Target, the large ribosomal subunit protein uL18 from Fokinia (possibly one domain of it): MINRKRRAARTRVRMKLHNKSNRMRMTVFISNCHIYSQVIDDTSGNVLLAASTLSMKADSSSKPNYSNAACAVRLGQEIAKKCKEASIEKIIFDKGAKRYHGVVKAFAESARSSGLDF
Starting binder, a nanobody (VHH) of 121 residues: QVQLVESGGGLVQAGGSLRLSCAASGRTSSIFAMGWFRQAPGKEREFVAVVLWRYRFTDYAHSVKGRFTISRDNAKNTVYLQMNSLKPEDTAVYYCAVESADNSRGGFDYWGQGTQVTVSS

The two are predicted to dock like this:
Amino acid sequence: MINRKRRAARTRVRMKLHNKSNRMRMTVFISNCHIYSQVIDDTSGNVLLAASTLSMKADSSSKPNYSNAACAVRLGQEIAKKCKEASIEKIIFDKGAKRYHGVVKAFAESARSSGLDF
Amino acid sequence: QVQLVESGGGLVQAGGSLRLSCAASGRTSSIFAMGWFRQAPGKEREFVAVVLWRYRFTDYAHSVKGRFTISRDNAKNTVYLQMNSLKPEDTAVYYCAVESADNSRGGFDYWGQGTQVTVSS
Repeated sequence: MINRKRRAARTRVRMKLHNKSNRMRMTVFISNCHIYSQVIDDTSGNVLLAASTLSMKADSSSKPNYSNAACAVRLGQEIAKKCKEASIEKIIFDKGAKRYHGVVKAFAESARSSGLDF
Repeated sequence: QVQLVESGGGLVQAGGSLRLSCAASGRTSSIFAMGWFRQAPGKEREFVAVVLWRYRFTDYAHSVKGRFTISRDNAKNTVYLQMNSLKPEDTAVYYCAVESADNSRGGFDYWGQGTQVTVSS
């Protein structure tokens, strides 16, 4: 019984990773100074939307750092708004090898709170 | 350190095209992102386009999306900006910039000297 439950859980994780539901994939990339995100249609290989902290306030300070939780929240709101304008509601969040905490978590929770389903 | 050399600027009529190039040299293994910024007289420098060096990611300022295309050639450590359907408001000094992966000081940490783009009506 326990081993079957563990096997079923691993199978469900693999099915989610292979994504047969046509959901778009939302990525996040984090540098020391900026956050970058895009929404990809893996069926076509096309990038549908992109946003980054470069568009927010890159021009005001000599050495700004936008790779923080507050900017992650704002970027999550922005990417969700762009998705809404493009009629994209359901996505798969691809954080890559990053842990789900800090900036990554702030970005994802903000995007979810702003209407993205994942 | 990373050194950046821009080329391709010049004078062009409205509706025309230009292609800017920026070659990086030095410690190029540390490049995280390369991008283009521009500064018109009396205005603050603004973001134009960016590409991440090891990921399939590009982004553009709203004012240039659909007209400008950023691309990269990792073998030559070079980034390009193809500028189509140019307008007089695109007139500016265009700067190539790099954000390095090991940058502890923030921001884009290496900048070219800039190349002038002038779009006449």

Numbering is sequential along each chain. What follows are computed structures and predicted changes in binding; none of it has been measured.

The site on uL18 is a patch of strand residues (T27, F29, I30, Y36, S37, Q38, I40, A50, A51, S52), flanked by the loop S31 to H34, the loop lysines K57 and K63, and the helix residues L54 and S55. It offers exposed aromatic and aliphatic surface, small residues, and many polar groups, including strand and loop backbone.

In the starting model, all three CDRs of the binder take part. In CDR1, F32 rests against target S31 and Y36. In CDR2, L52 and Y55 reach target F29, L52 also meets Y36, and F57 spreads over F29, Y36, S37, Q38 and A50. D59 sits on A50 and A51 and hydrogen-bonds to S52 through both its side chain and backbone, while the backbone of R56 bonds to Q38. In CDR3, the E99 side chain hydrogen-bonds to S31, Y36 and the backbone of C33, and the backbones of A101 and N103 bond to N32. Binder F108, together with V50 and the framework residue F47, covers target L54. This design is the first current lead.

The first mutant carries Y55->K and T58->K in CDR2 and E99->R in CDR3. It is predicted to destabilize the complex strongly, and the current lead stays. Y55 had lain on target F29, T58 had made slight contact with Q38 and A50, and E99 had held its hydrogen bonds to S31, Y36 and C33. The model no longer places the mutant reliably, so no new contacts can be read. A likely contributor is E99->R, which reverses the charge where glutamate made those bonds, though three edits came together.

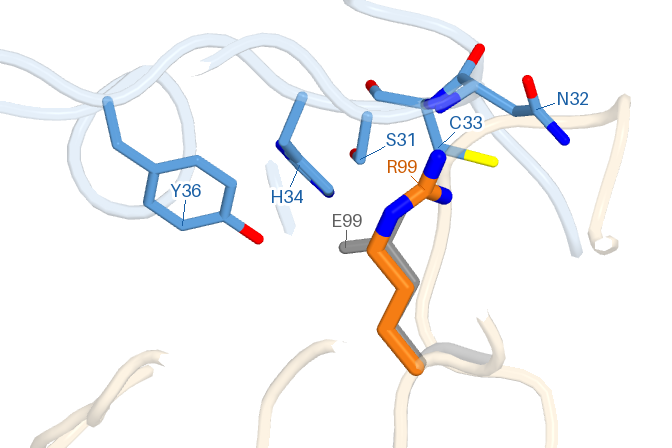
Close-up of E99->R laid onto the earlier design's pose, with the old side chain gray, the new one orange and target residues S31, N32, C33, H34 and Y36 blue. Only one of the repeated predictions is pictured each time, with dashes for its possible hydrogen bonds; the text goes by what most predictions agree on, which may be fewer bonds.

The next mutant combines F32->Q in CDR1 with R56->Q in CDR2. By the model it is far less likely to bind, and neither edit is kept. Q56 retains the backbone hydrogen bond to target Q38. At position 32, however, the ring's contact with S31 and Y36 shrinks to a light touch on S31 and N32, and binder F57 loses its contact with F29. Glutamine is polar and has no ring, which probably makes it a poor stand-in for phenylalanine here.

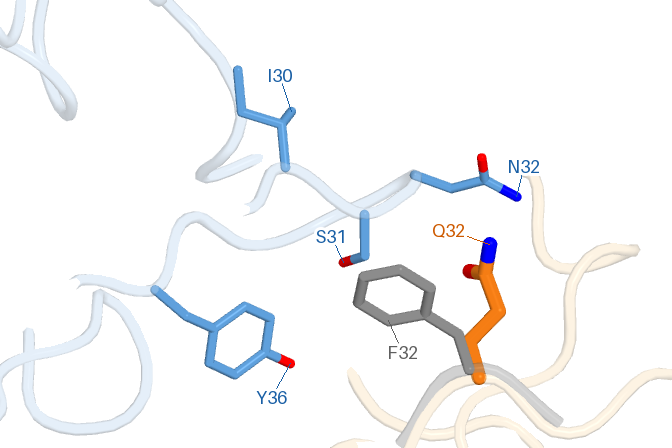
Close-up of F32->Q, with target residues I30, S31, N32 and Y36 drawn.

Three edits follow on the same lead: F32->M, Y55->L and R56->N. Together they are predicted to be highly damaging, so the lead is unchanged. F32 had covered target S31 and Y36, Y55 had covered F29, and the backbone of R56 had bonded to Q38; the mutant has no dependable pose in which to find replacements. Methionine is greasy but not aromatic, so the loss of the ring at 32 may matter. The shared edits leave that unproven.

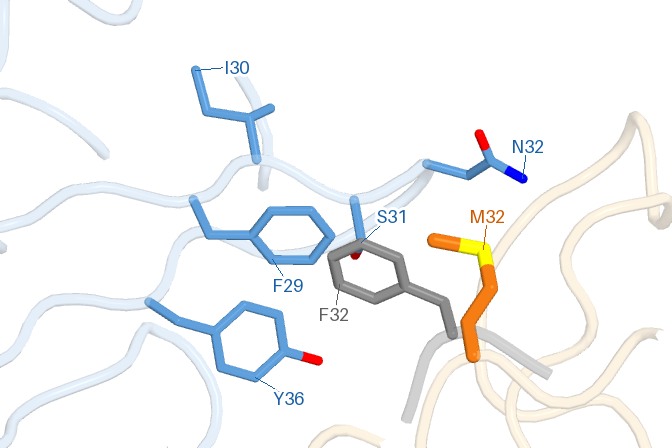
Close-up of F32->M, with target residues F29, I30, S31, N32 and Y36 drawn.

Another mutant takes F57->R and T58->M in CDR2 with D102->T in CDR3. It is predicted to impair binding severely, and the lead stands. F57 had the broadest footprint of any binder side chain, over target F29, Y36, S37, Q38 and A50. T58 only grazed Q38 and A50, and D102 only grazed N32. Arginine puts a positive charge where an uncharged ring had lain against F29 and A50, a plausible cause of harm, though not an isolated one.

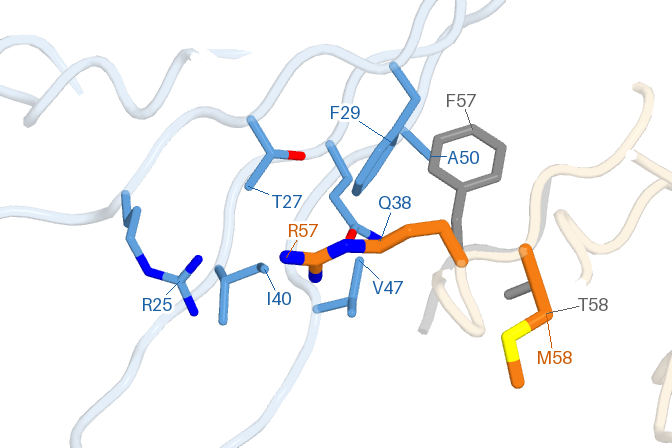
Close-up of F57->R and T58->M laid onto the earlier design's pose, with target residues R25, T27, F29, Q38, I40, V47 and A50 drawn.

Now Y55->S, D59->L and R105->Y are made together. The result is predicted to be strongly destabilizing, and all three edits are dropped. D59 had touched target A50 and A51 and hydrogen-bonded to S52, Y55 had met F29, and R105 had come near K63. The new contacts cannot be judged from so uncertain a model. Leucine's side chain cannot hydrogen-bond, so the partnership with S52 would be given up, which may be part of the cost.

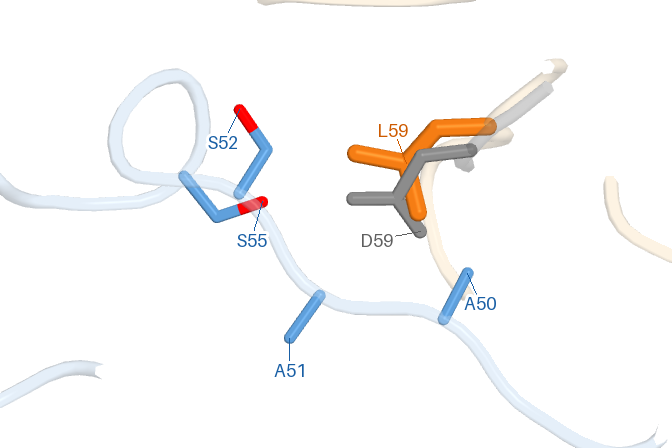
Close-up of D59->L, with target residues A50, A51, S52 and S55 drawn.

The next mutant has R56->S, F57->E and G106->F. The model calls this set very harmful, and the current lead is kept. R56 had supplied a backbone hydrogen bond to target Q38, F57 its wide contact from F29 to A50, and G106 a slight approach to C33, K63 and P64. No trustworthy pose remains. Glutamate brings a negative charge to the place where F57 met F29 and A50, and that probably suits the surface badly; the bulk added at 106 could also contribute.

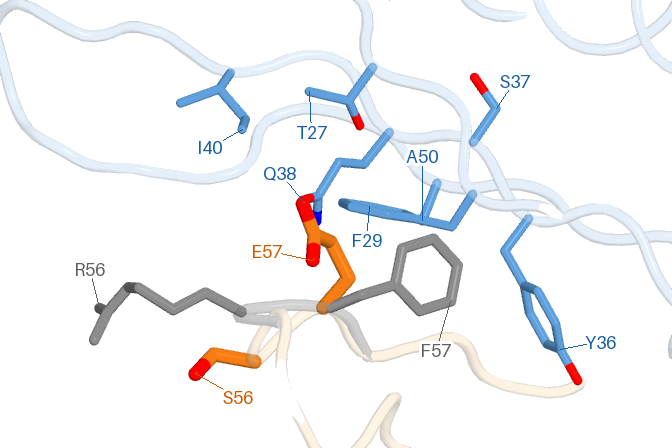
Close-up of F57->E and R56->S laid onto the earlier design's pose, with target residues T27, F29, Y36, S37, Q38, I40 and A50 drawn.

F32->S is then paired with L52->I. This mutant is much less likely to bind, by the model, and the lead does not change. F32 had rested on target S31 and Y36, and L52 on F29 and Y36, so both edits fall around Y36. The predicted placement is too unsure to show what replaces those contacts. Serine is small and polar and leaves most of the ring's surface unfilled, which looks like the greater loss, since isoleucine is still greasy. The pair does not separate them.

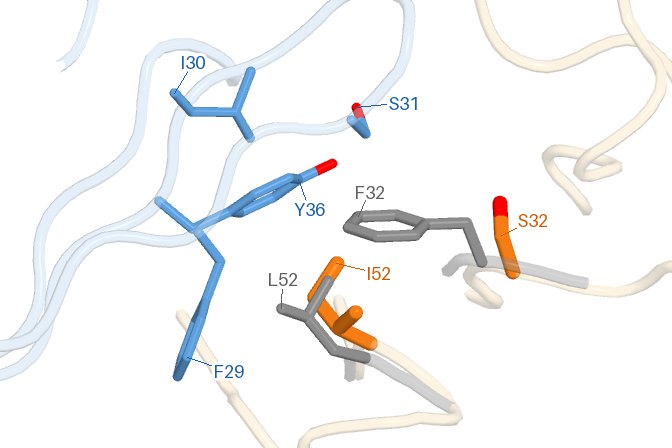
Close-up of L52->I and F32->S, with target residues F29, I30, S31 and Y36 drawn.

A mutant with F32->Y in CDR1 and G106->D in CDR3 comes next. It is predicted to improve binding, and both edits carry forward into a new current lead. Y32 keeps the ring against target S31 and Y36. D106 remains a light contact, near C33 and K63. The listed contacts hardly change, so they do not account for the gain; a negative charge near K63 may help, but neither edit was tested alone.

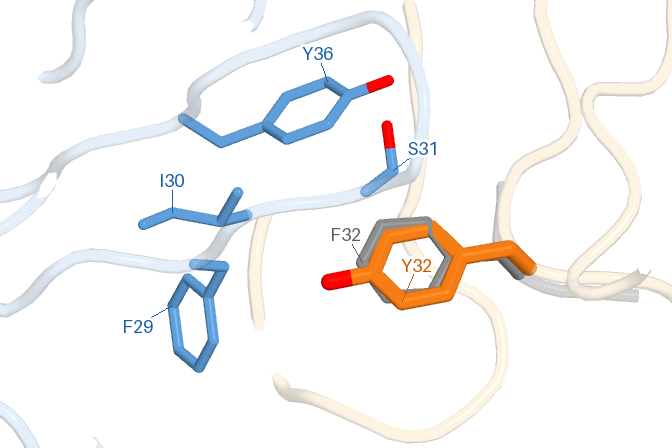
Close-up of F32->Y, with target residues F29, I30, S31 and Y36 drawn.

On this lead, Y32->F returns the original residue at 32, alongside R56->P and R105->E. The combination is predicted to be harmful, though less drastically than the earlier failures, and the lead holds. F32 still lies on target S31 and Y36, and P56 still gives a backbone hydrogen bond to Q38. E105 stays close to C33 but loses R105's slight contact with N65. These small differences do not explain the result, and no single edit can be blamed.

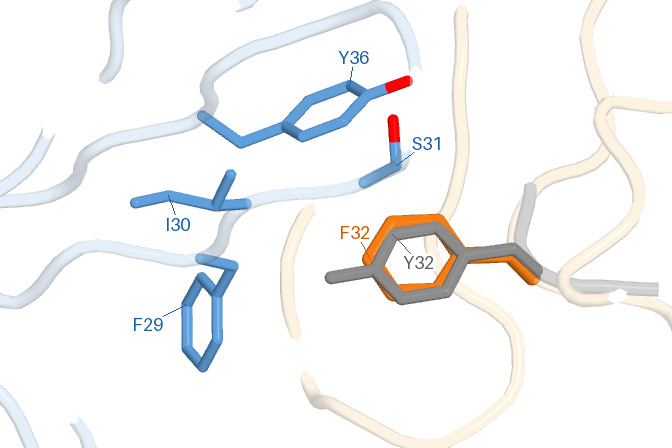
Close-up of Y32->F, with target residues F29, I30, S31 and Y36 drawn.

The next mutant carries Y55->K and F57->Y in CDR2 and F108->Y in CDR3. It is predicted to stabilize the complex, and it becomes the current lead with all three edits. K55 keeps contact with target F29. Y57 preserves the whole footprint of F57 and adds side-chain hydrogen bonds to the backbone of S37 and A51. Y108 stays on H34 and L54 and gains a hydrogen bond to Y36. Adding a hydroxyl to each ring, while keeping its surface, plausibly explains the benefit. K55 is also seen to be acceptable in this setting, though its own effect is unknown.

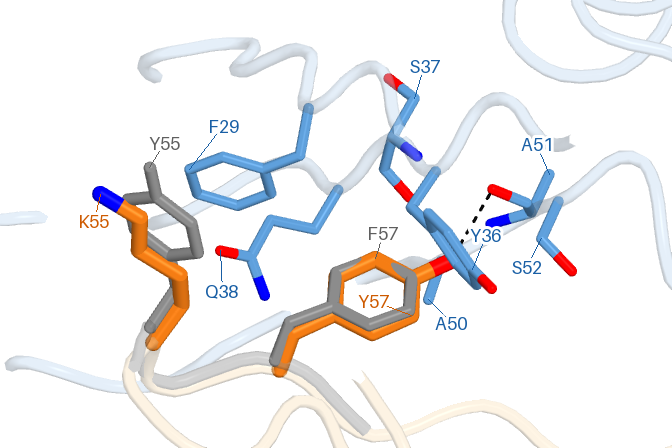
Close-up of F57->Y and Y55->K, with target residues F29, Y36, S37, Q38, A50, A51 and S52 drawn.

T58->K, D59->W and R105->E are now combined on the new lead. The mutant is predicted to be severely damaging, and none of the three is retained. T58 had only brushed target A50; D59 had covered A50 and A51 and hydrogen-bonded to the backbone of S52; R105 had lightly met C33. With no reliable pose, the fate of these contacts is unknown. A lysine charge beside A50 is one possible problem, but the trio cannot be untangled.

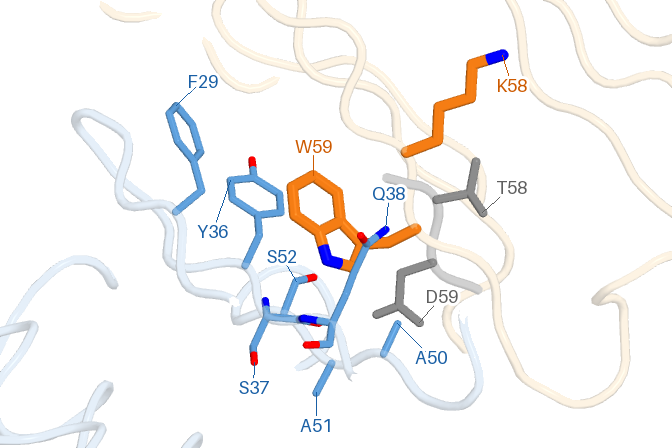
Close-up of D59->W and T58->K, with target residues F29, Y36, S37, Q38, A50, A51 and S52 drawn.

The following mutant joins Y57->M and D59->W in CDR2 with N103->Y in CDR3. Binding is more likely, by the model, and all three edits pass into a new current lead. W59 takes over much of what Y57 did: it covers target F29, Y36, S37, Q38 and A51, and its side chain hydrogen-bonds to the backbone of S37 and A51. M57 keeps a smaller contact with F29 and Q38.

There are costs. D59's bond to S52 goes, R56 loses a side-chain bond to the backbone of G45, V50 leaves Y36, and the backbones of 101 and 103 release N32. In exchange, the backbone of T58 bonds to Q38 and that of S100 to N32. Tryptophan's large aromatic surface, which can also hydrogen-bond, is a reasonable explanation for the net gain, with the other two edits still entangled.

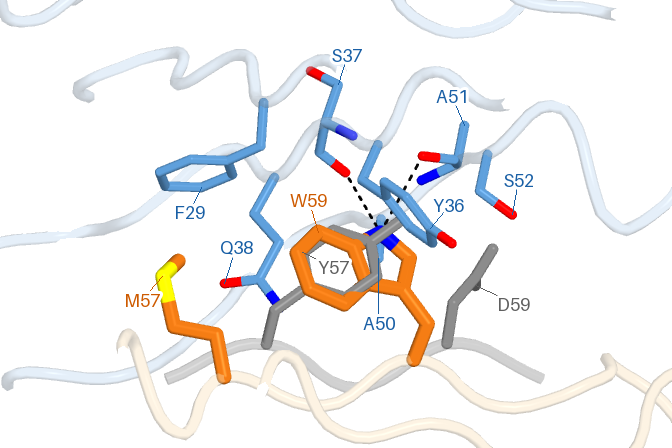
Close-up of D59->W and Y57->M, with target residues F29, Y36, S37, Q38, A50, A51 and S52 drawn.

M57->D and D102->T are made next. The pair is predicted to destabilize the complex greatly, so the lead remains. M57 had touched target F29 and Q38, and the backbone of D102 had bonded to N32; neither can be followed in the uncertain model. Aspartate places a charge against F29 where methionine was greasy, a likely source of trouble, while the share due to threonine at 102 is unclear.

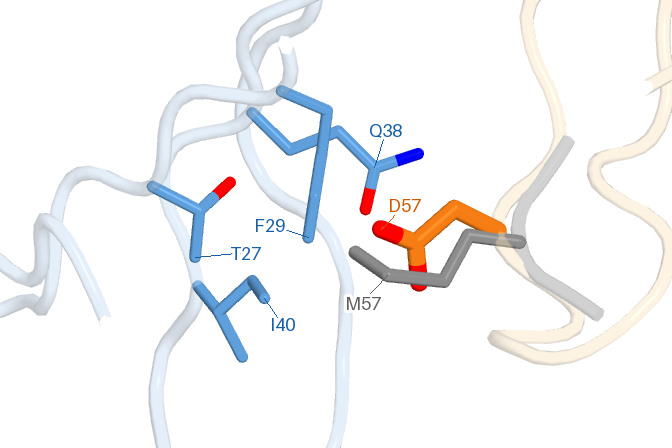
Close-up of M57->D laid onto the earlier design's pose, with target residues T27, F29, Q38 and I40 drawn.

Two reversions are tried together: Y32->F and W59->D. They are predicted to impair binding, to a moderate rather than drastic degree, and the lead keeps Y32 and W59. D59 again covers target A50 and A51 and hydrogen-bonds to S52, side chain and backbone. F32 touches S31 and also Y36, which Y32 does not reach in this lead. V50 and M57 regain Y36, and the backbone of R56 regains Q38, while the backbone bonds of T58 to Q38 and S100 to N32 disappear. Aspartate is much smaller than tryptophan, so its polar bonds may not repay the lost surface.

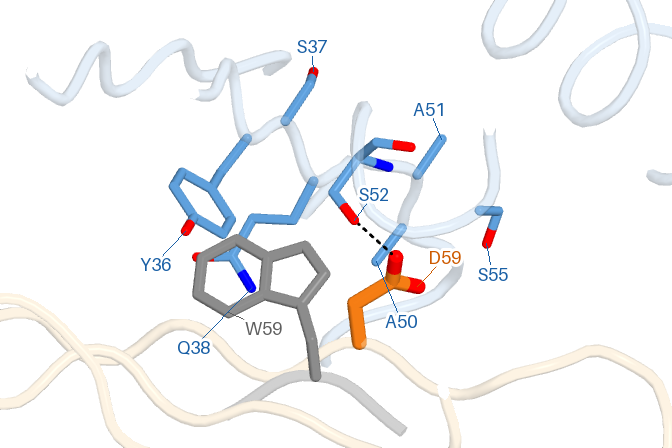
Close-up of W59->D, with target residues Y36, S37, Q38, A50, A51, S52 and S55 drawn.

A triple mutant follows, with Y32->D, W59->Y and Y108->L. It is far less likely to bind, by the model, and the lead is unaltered. Y32 had sat on target S31, W59 had spanned F29 to A51, and Y108 had covered H34 and L54 with a hydrogen bond to Y36. The model gives no secure position for the replacements. All three sites lose aromatic surface, and D32 adds a charge as well; that combined loss probably weighs heavily, but it cannot be divided among them.

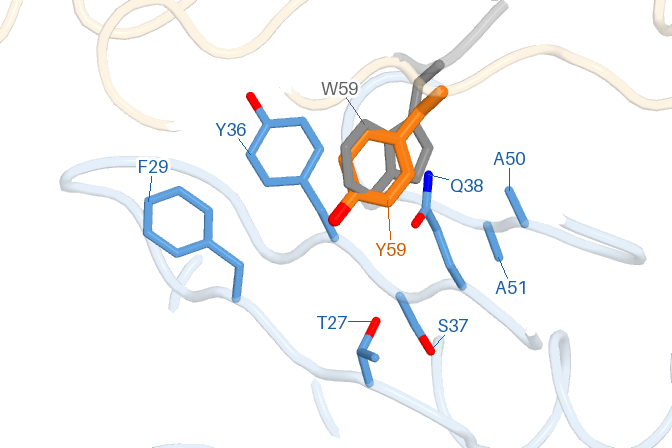
Close-up of W59->Y, with target residues T27, F29, Y36, S37, Q38, A50 and A51 drawn.

The next set is Y32->T, A101->L and Y108->G. The prediction is of a heavily damaging change, and the lead is retained. Y32 had been in contact with target S31, A101 had stood at the edge of N32, and Y108 had joined H34, L54 and Y36. No dependable contacts emerge for the new residues. Glycine has no side chain with which to cover L54 or bond to Y36, so Y108->G is a strong suspect, with the loss of the ring at 32 beside it.

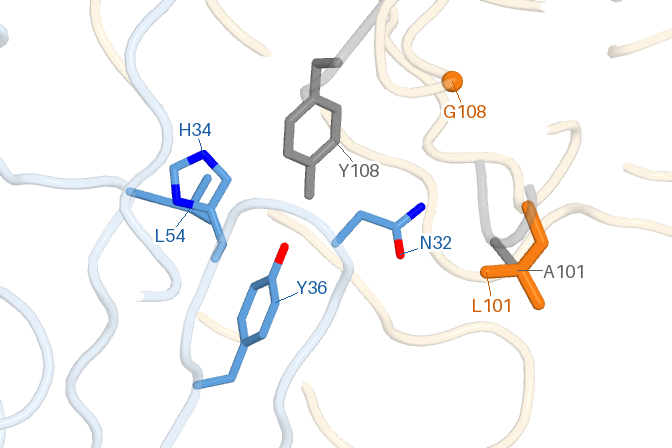
Close-up of Y108->G and A101->L laid onto the earlier design's pose, with target residues N32, H34, Y36 and L54 drawn.

R105->D and Y108->K are then introduced in CDR3. They are predicted to be very harmful together, and the current lead is not replaced. R105 had made only slight contact with target N32, whereas Y108 had lain on H34 and L54 and hydrogen-bonded to Y36. The mutant's pose is too doubtful to read. Lysine swaps an aromatic ring for a charged chain beside L54, which likely hurts; the charge reversal at 105 remains a second candidate.

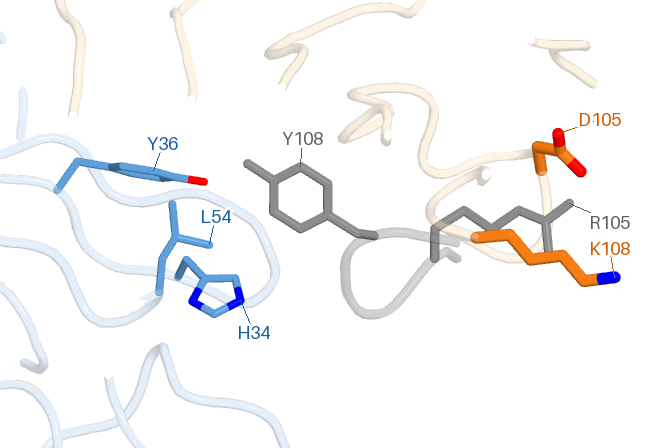
Close-up of Y108->K and R105->D laid onto the earlier design's pose, with target residues H34, Y36 and L54 drawn.

A mutant with Y32->S and L52->P is predicted to destabilize the complex strongly, and the lead stays in place. Y32 had rested on target S31, and L52 on F29 and Y36. Neither contact can be traced in the unreliable model. Serine again removes the ring at 32, and proline both shortens the greasy side chain at 52 and restricts the backbone, so either edit could be responsible.

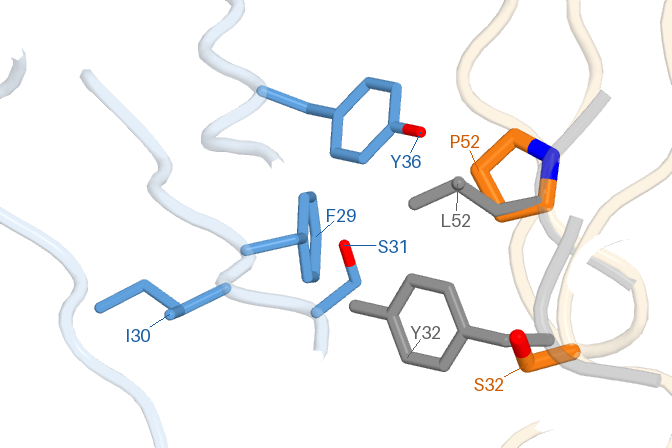
Close-up of Y32->S and L52->P laid onto the earlier design's pose, with target residues F29, I30, S31 and Y36 drawn.

The overall best is therefore the mutant that brought in M57, W59 and Y103, on top of Y32, K55, D106 and Y108. Its predicted improvement over the starting design is large, and its interface is modelled with confidence. In it, D106 forms a salt bridge with target K63.

Final binder: QVQLVESGGGLVQAGGSLRLSCAASGRTSSIYAMGWFRQAPGKEREFVAVVLWRKRMTWYAHSVKGRFTISRDNAKNTVYLQMNSLKPEDTAVYYCAVESADYSRDGYDYWGQGTQVTVSS

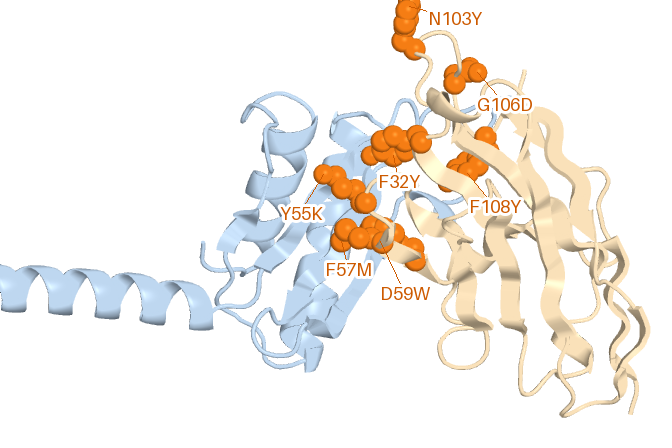
The whole final complex, with the target pale blue, the binder pale orange and the side chains that differ from the start shown as orange spheres.

Taken together, the predictions favor a binder that lays uncharged, mostly aromatic side chains over target F29, Y36 and L54 and hydrogen-bonds to the strand and loop around them. Position 32 favors an aromatic ring: phenylalanine and tyrosine both give usable models, while every mutant with glutamine, methionine, serine, aspartate or threonine there fares far worse, always with other edits present. Position 57 accepts phenylalanine, tyrosine or methionine against F29 and Q38; arginine, glutamate and aspartate appear only in strongly impaired mutants, so charge is best avoided.

Position 59 can work in two ways, as aspartate bonding to S52 or as tryptophan covering F29 to A51 and bonding to the backbone of S37 and A51. The tryptophan version is in the best design, but it also appears in one failed combination, so its neighbors matter. Position 108 favors an aromatic residue over H34 and L54, with tyrosine adding a bond to Y36; leucine, glycine and lysine all accompany large losses.

E99 is worth keeping for its bonds to S31, Y36 and C33, although only one replacement was tried. D106 suits the neighborhood of K63. Position 55 can hold tyrosine or lysine against F29. L52 also fits F29 and Y36, but its replacements were only tried alongside serine at 32, so its own importance is unresolved. The same caution applies to 58, 102 and 105, where every replacement tried came in a losing mutant but never alone. Backbone bonds to Q38 and N32 recur throughout, and they can shift between neighboring binder residues, so the loops need to stay able to reach both.